A nanobody directed at this (2Fe-2S) ferredoxin domain-containing protein from Cryosericum has to satisfy two kinds of chemistry at once. The site exposes nonpolar side chains on loops and helices, which favor burial, beside charged side chains and strand backbone, which need polar partners if they are to give up their water. The structures and binding effects described here are computed and await experimental confirmation.

Target sequence: MKSLYICMGSACHLKSAQSILDVFRRKIQEHQLEDVVELKGSFCLGMCAEAVPVKVNDTIVHGITVENASEMFDREVMPLIRGA

Starting nanobody: QVQLQESGGGLVQAGGSLRLSCAASGRPLRIDNMGWFRKAPGKEREFVAAIDLDIDHPYYADSVKGRFAFSRDNAKNTVYLQMNSLKPEDTAVYYCVAIAQELDYSGRLQLLAYWGQGTQVTVSS

Predicted structure:
């Protein structure tokens, strides 16, 4: 079981993080990954970023926005979920 | 809704110790993380420490690493922050914070952040 974190700042990104959660939850259902990965919230260390930081276990994926979340899941996040 | 109640703040001399507690109540689907932020006068609110409750993994800001230690009591749904080797610059209001997942009215999963009322920590030189 791998951990997929959507990082939240104090006041920033709350709406963006929720939208990205919706996209990622739908992607997990579509690919039947419910038994492979656990989707969670986490705190962002340091600062609010322009894009929402996402982590698979210890690997950070930068540059995820509401607009690109579906594409970034398929391109960047899915390989980390399925990879060794 | 999650309700957070902090305790354990107070006045302490530099080099001393305090233990903060945060008890969570309410009915979220799941609490993913619990932690602490602090706000000192004239400074922005900053992250202090938190724990991933699913895997029991604490993580810390660099400024407190090695001095502060996280623990939890699973039976009481309570987290603790042991604060050792306290410095005057640790003086702040410490807020407990939780990230939870809850269902809204339409059954959609939402990430929500909950904040406690804060507890004052004052470290005298």
């Amino acid at each position: 079981m791998k951990s997929l974190y959507i990082c939240m700042g104090s006041a920033c990104h709350l709406k963006s993080a929720q939208s990205i959660l919706d996209v990622f939850r739908r992607k997990i259902q579509e690919h039947q990954l419910e038994d492979v990965v656990e989707l969670k919230g986490s705190f962002c260390l340091g600062m609010c970023a322009e894009a929402v930081p996402v982590k698979v276990n210890d690997t950070i994926v930068h540059g995820i926005t509401v607009e690109n979340a579906s594409e970034m899941f398929d391109r960047e996040v899915m390989p980390l979920i399925r990879g060794a | 809704q999650v309700q957070l109640q902090e305790s354990g703040g107070g006045l302490v001399q530099a080099g001393g110790s305090l233990r903060l507690s945060c008890a969570a109540s309410g009915r979220p689907l799941r609490i993913d993380n619990m932690g602490w932020f602090r706000k000192a006068p004239g400074k922005e609110r900053e992250f202090v420490a938190a724990i991933d409750l699913d895997i029991d993994h604490p993580y810390y800001a660099d400024s407190v690493k090695g001095r502060f230690a996280f623990s939890r009591d699973n039976a009481k749904n309570t987290v603790y922050l042991q604060m050792n080797s306290l410095k005057p610059e640790d003086t702040a209001v410490y807020y407990c914070v939780a990230i939870a997942q809850e269902l809204d009215y339409s059954g959609r999963l939402q990430l929500l952040a909950y904040w406690g009322q804060g507890t004052q920590v004052t470290v005298s030189s």

Residues are numbered sequentially along each chain, not by an antibody scheme. At the outset, the binder's F37, F47, Y59, V97 and I99 gather around target F43, its D32, D52 and D54 face target K40, and CDR3 reaches the helix bearing target Q18, L21, D22 and R25. All mutations are in the binder, and each step starts from the best design so far, the working design.

## Step 1: R108S/L109N

For R108S/L109N, the model predicts essentially unaltered binding. Binder R108 gives up its packing against target D22, and N109 only grazes target R25, where leucine rested. Binder Q110 gains a hydrogen bond to target Q18, which may compensate. The starting design is retained.

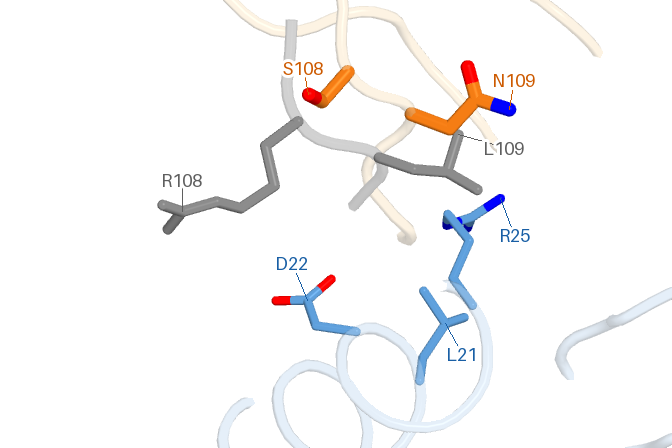
R108S/L109N near target L21, D22 and R25, with old side chains gray, new ones orange and target residues blue. These views use one predicted model apiece and draw its polar contacts as dashes; the discussion ignores those that don't recur across predictions.

## Step 2: G35L/I99V

Compared with the working design, the binder carrying G35L/I99V shows a predicted loss of affinity and is discarded. Binder G35 lies at the edge of target F43, while I99 lies against target M8 and G41 through F43. Leucine might crowd this region or valine underfill it, but the variant has no reliable pose to distinguish these possibilities.

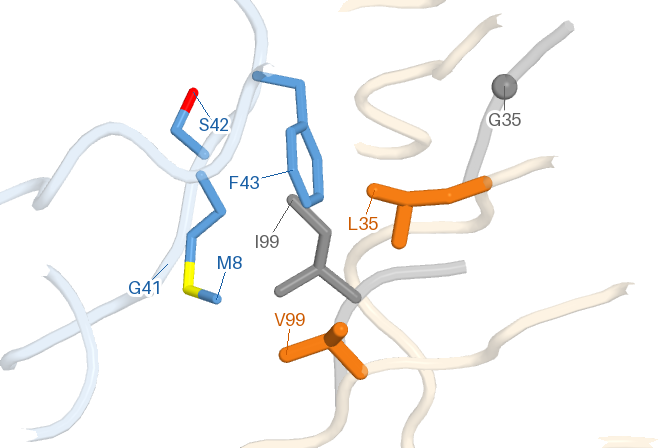
G35L/I99V with target M8, G41, S42 and F43.

## Step 3: Y59N

With Y59N, predicted binding stays put. The CDR2 tyrosine hydrogen-bonds to target S42 and the F43 backbone and covers F43 and L45; asparagine keeps only the L45 contact. Why this costs so little is unclear, and Y59 remains.

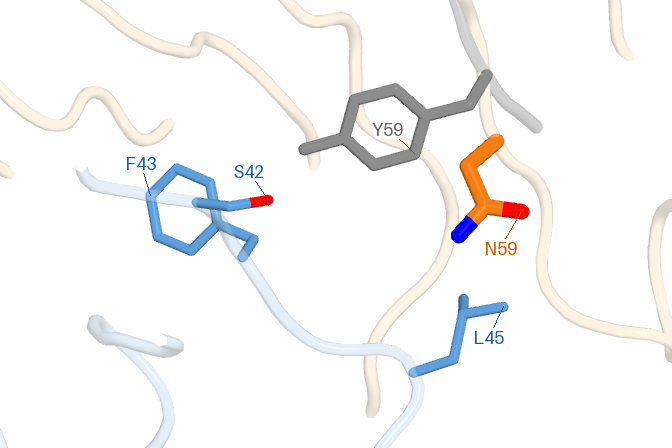
Y59N beside target S42, F43 and L45.

## Step 4: Q110Y

Checked in silico, Q110Y looks like a wash. Tyrosine lies against target Q18, which the CDR3 glutamine only brushes, while binder Y59 loses its hydrogen bond to target S42. The changes may offset each other, and the mutation is set aside.

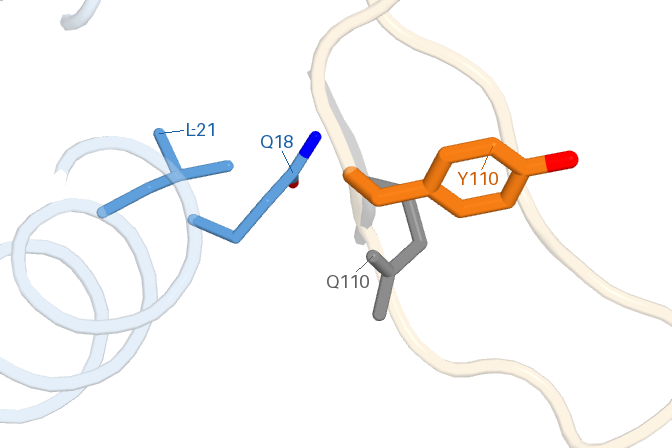
Q110Y near target Q18 and L21.

## Step 5: I99L

I99L probably makes no difference to predicted binding. Leucine covers the same target residues as isoleucine, M8 and G41 through F43, suggesting that either isomer fits. I99 is kept.

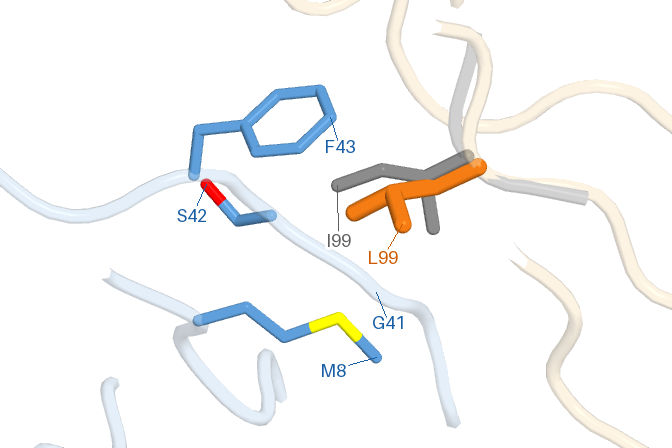
I99L against target M8, G41, S42 and F43.

## Step 6: V97I

The V97I variant is expected to bind on par with the working design. Both side chains rest on target F43 at the base of CDR3, and the added carbon finds no new partner. V97 stays.

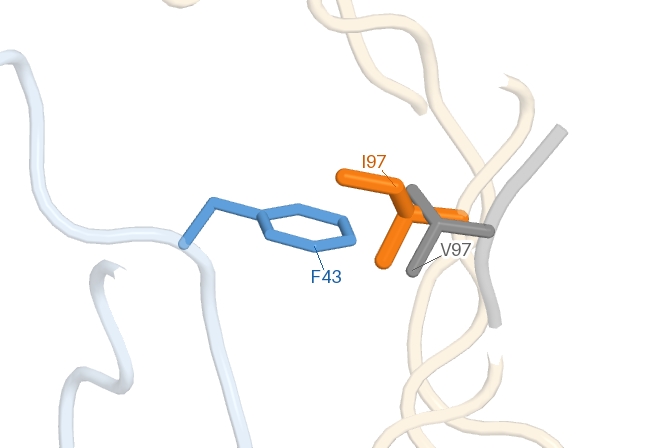
V97I beside target F43.

## Step 7: L112A/A113I

For L112A/A113I, the model predicts improved binding. Binder L112 only skims target Q18, so alanine forfeits little. At position 113, where alanine has no lasting contact, isoleucine reaches target M8. Burying more of this nonpolar side chain is a plausible explanation, although the mutations are not tested separately. The pair enters the working design.

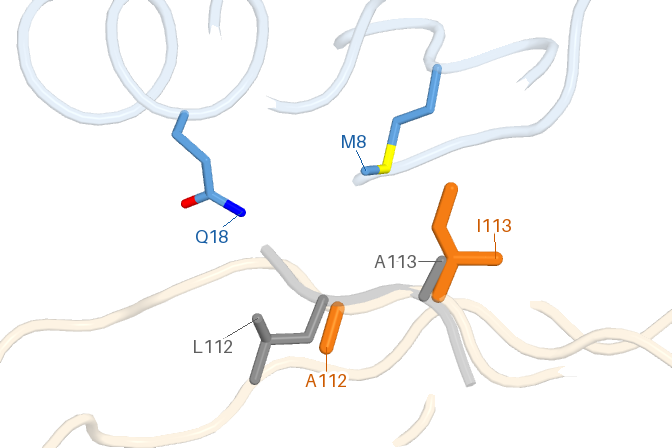
L112A/A113I with target M8 and Q18.

## Step 8: Q110Y

Relative to the updated working design, Q110Y shows no change in predicted affinity. Binder Q110 now sits against target Q18 itself, so the ring merely reproduces an existing contact and is not adopted.

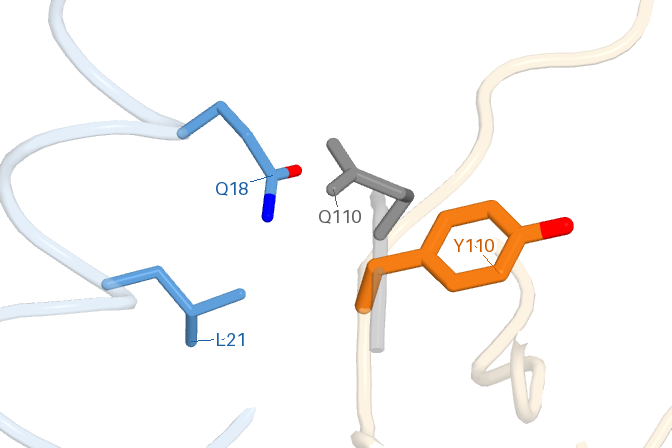
Q110Y alongside target Q18 and L21.

## Step 9: D54L

Under D54L, computed binding holds steady. Leucine loses the CDR2 salt bridge to target K40 but still touches the lysine, and binder I113 gains contact with target L14. Binder D52 continues to pair with K40, which may make the neighboring charge dispensable. D54 is retained.

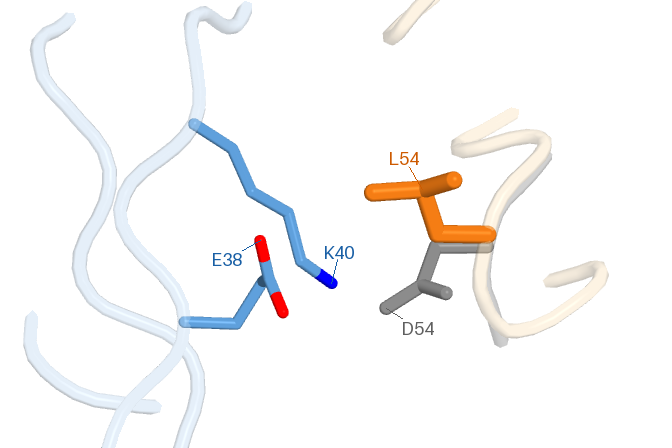
D54L near target E38 and K40.

## Step 10: I55Y/L111A

In silico, I55Y/L111A looks like a downgrade and is dropped. Binder I55 is peripheral, glancing off target S3, Y5 and K40, whereas L111 sits among target M8, L21 and G41. Alanine could leave a hydrophobic cavity there, but the variant's placement is uncertain and the tyrosine may also contribute.

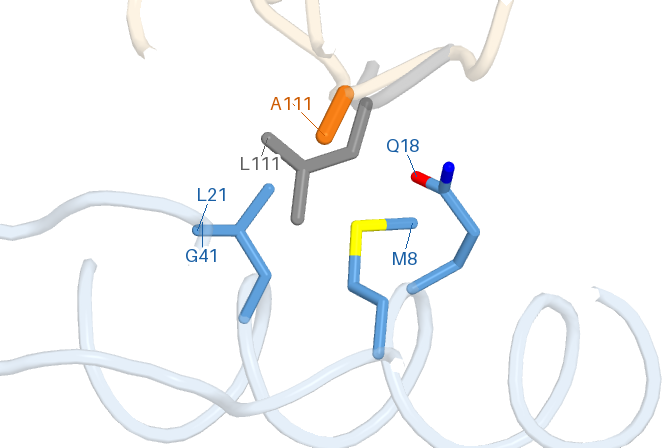
L111A with target M8, Q18, L21 and G41, the variant laid onto the earlier design's pose.

## Step 11: D32L/I99F

D32L/I99F brings a large predicted impairment and is rejected. Binder D32 touches target K40 and hydrogen-bonds to the G41 backbone, a bond that a leucine side chain cannot make. Phenylalanine may also be too bulky for the space beside target F43 that isoleucine and leucine both suit. Without a dependable pose, both explanations remain conjecture.

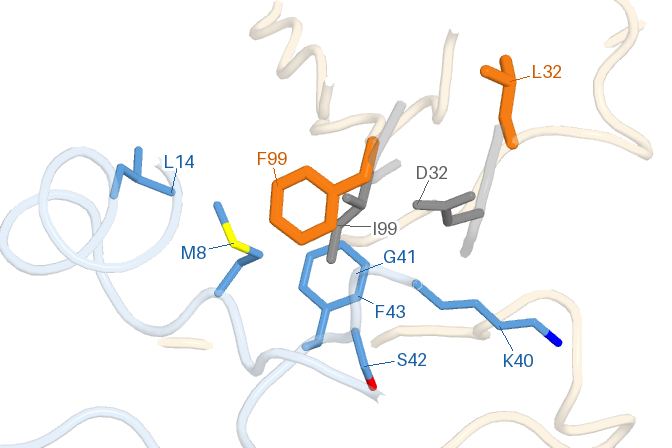
D32L/I99F among target M8, L14, K40, G41, S42 and F43.

## Step 12: D54N/Y59R

The D54N/Y59R variant is predicted to bind more weakly than the working design, which stands. Binder N54 and R59 make only fleeting contacts, losing the salt bridge to target K40 and the hydrogen bonds to target S42 and F43. Binder D52 also loses its bridge to K40, and R30 its bond to the target L39 backbone. Since each position tolerates a different single substitution, this wider loosening may explain the loss.

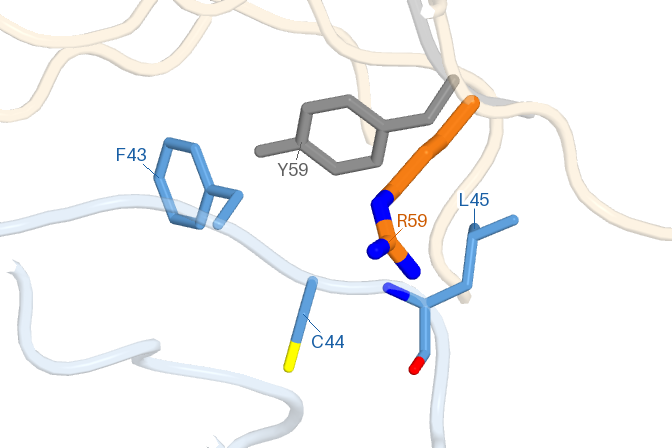
Y59R near target F43, C44 and L45, with the old binder laid onto the new pose.

## Step 13: L109Y/A112L

With L109Y/A112L, modelled binding is unaltered. Tyrosine lies on target R25 as leucine does, and the restored L112 finds no stable partner. This fits the idea that residue 112 matters little, and neither mutation is carried forward.

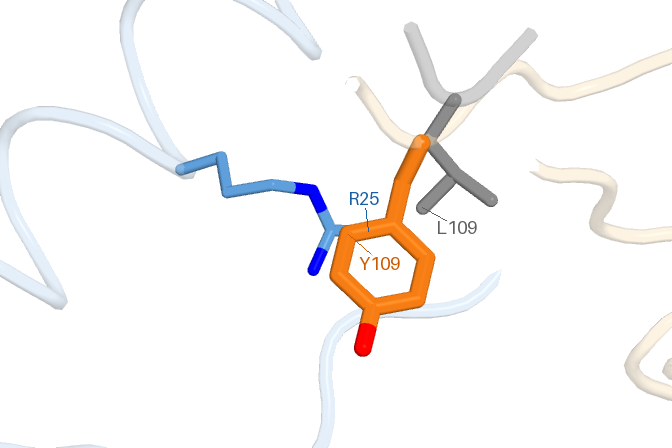
L109Y against target R25.

## Step 14: R30Y/Y59L

Against the working design, R30Y/Y59L shows a computed loss of affinity and is not kept. Binder R30 in CDR1 forms a salt bridge with target E38 and a hydrogen bond to the L39 backbone. Tyrosine cannot supply that charge, nor can leucine replace the hydrogen bonds of binder Y59. The variant docks without confidence, so the cause is unresolved.

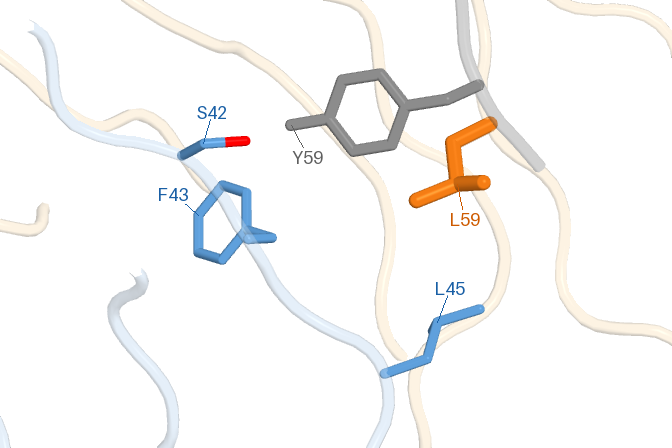
Y59L beside target S42, F43 and L45.

## Step 15: D52F/R108V

With D52F/R108V, modelled binding stays level. Binder F52 trades a hydrogen bond to target Y5 and a salt bridge to K40 for packing across Y5, S42, L45 and K55. Binder D54 picks up hydrogen bonds to target S3 and Y5, though others lapse, and residue 108 remains marginal. The exchanges apparently balance, and the working design is unchanged.

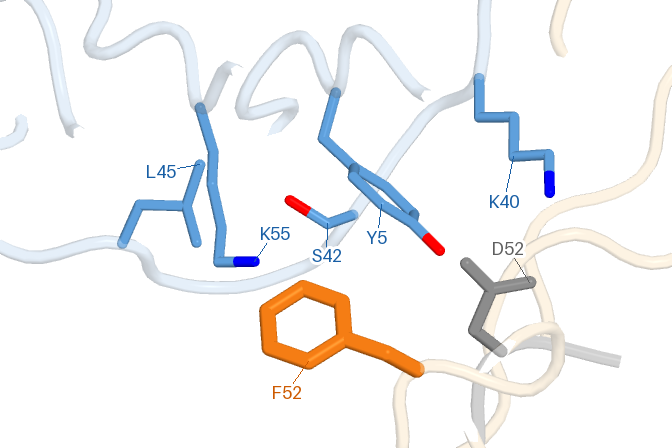
D52F with target Y5, K40, S42, L45 and K55.

## Step 16: L109R/L111F

Checked computationally, L109R/L111F looks like a large upgrade. Binder F111 preserves leucine's contacts with target M8, L21 and G41 and its backbone hydrogen bond to Q18, while extending to I6, A17 and K40. The ring seems to fill the space between helix and strands more completely. Binder R109 still lies on target R25, now with a potentially repulsive like charge. Neither mutation is tested alone, so the gain belongs to the pair, and both are adopted.

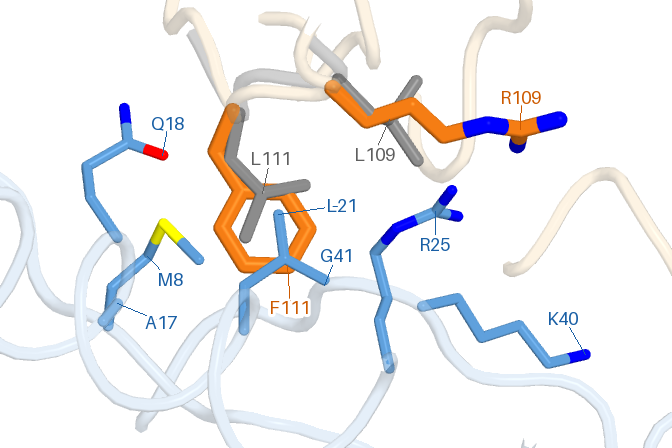
L109R/L111F among target M8, A17, Q18, L21, R25, K40 and G41.

## Step 17: N33E

N33E gives a predicted improvement in binding and is adopted. In CDR1, asparagine hydrogen-bonds to the target G41 backbone and touches F43. Glutamate instead bonds to target S42 and the F43 backbone while lying against both, plausibly because its longer side chain reaches better-placed donors. Binder Y59 also gains a hydrogen bond to the target C44 backbone, and F37 meets target G46.

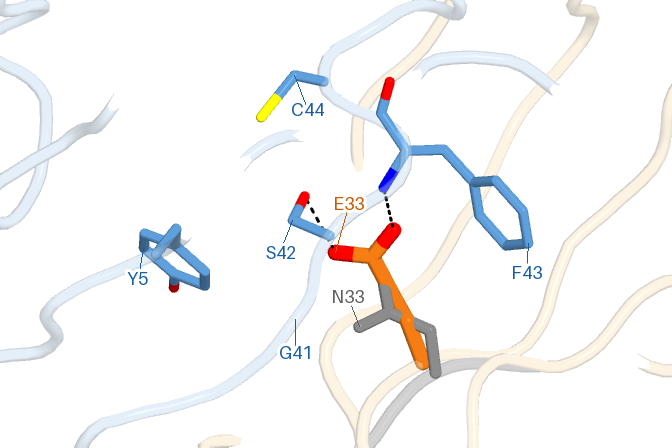
N33E near target Y5, G41, S42, F43 and C44.

## What the site asks of a binder

The best design carries N33E/L109R/L111F/L112A/A113I. It has a confidently modelled interface and is predicted to bind far better than the starting nanobody.

Final nanobody: QVQLQESGGGLVQAGGSLRLSCAASGRPLRIDEMGWFRKAPGKEREFVAAIDLDIDHPYYADSVKGRFAFSRDNAKNTVYLQMNSLKPEDTAVYYCVAIAQELDYSGRRQFAIYWGQGTQVTVSS

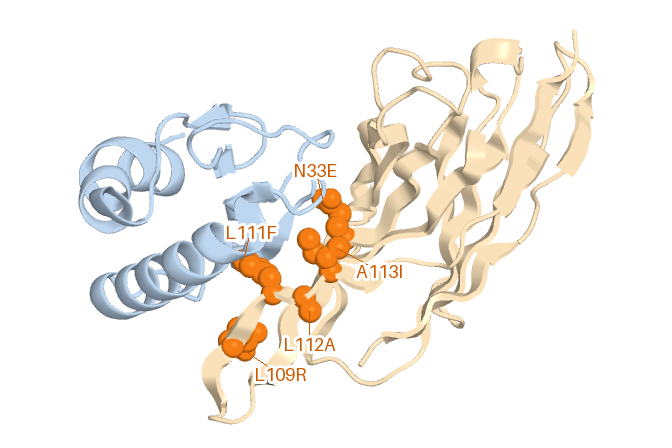
The final complex, with the target pale blue, the binder pale orange and side chains that differ from the start as orange spheres.

The predictions favor nonpolar coverage of target M8 and F43. The best design places an aromatic ring at binder position 111 between target M8, L21 and the strands, and an aliphatic side chain at 113 against target M8, A11 and L14. Binder F37, F47, V97 and I99 surround target F43, with isoleucine or leucine suiting position 99.

Along the target strand and the loop after it, the models favor polar partners: binder R30 for target E38, D32 for the G41 backbone, and E33 for S42 and the F43 backbone, with an acid at 52 or 54 facing K40. Binder positions 108 to 110 appear permissive.

The predictions counsel against shrinking 111, placing a ring at 99, enlarging G35, or removing the polar groups of R30 and D32, though each warning rests on a double mutant. They also disfavor D54N/Y59R, which leaves target K40 without its salt bridges.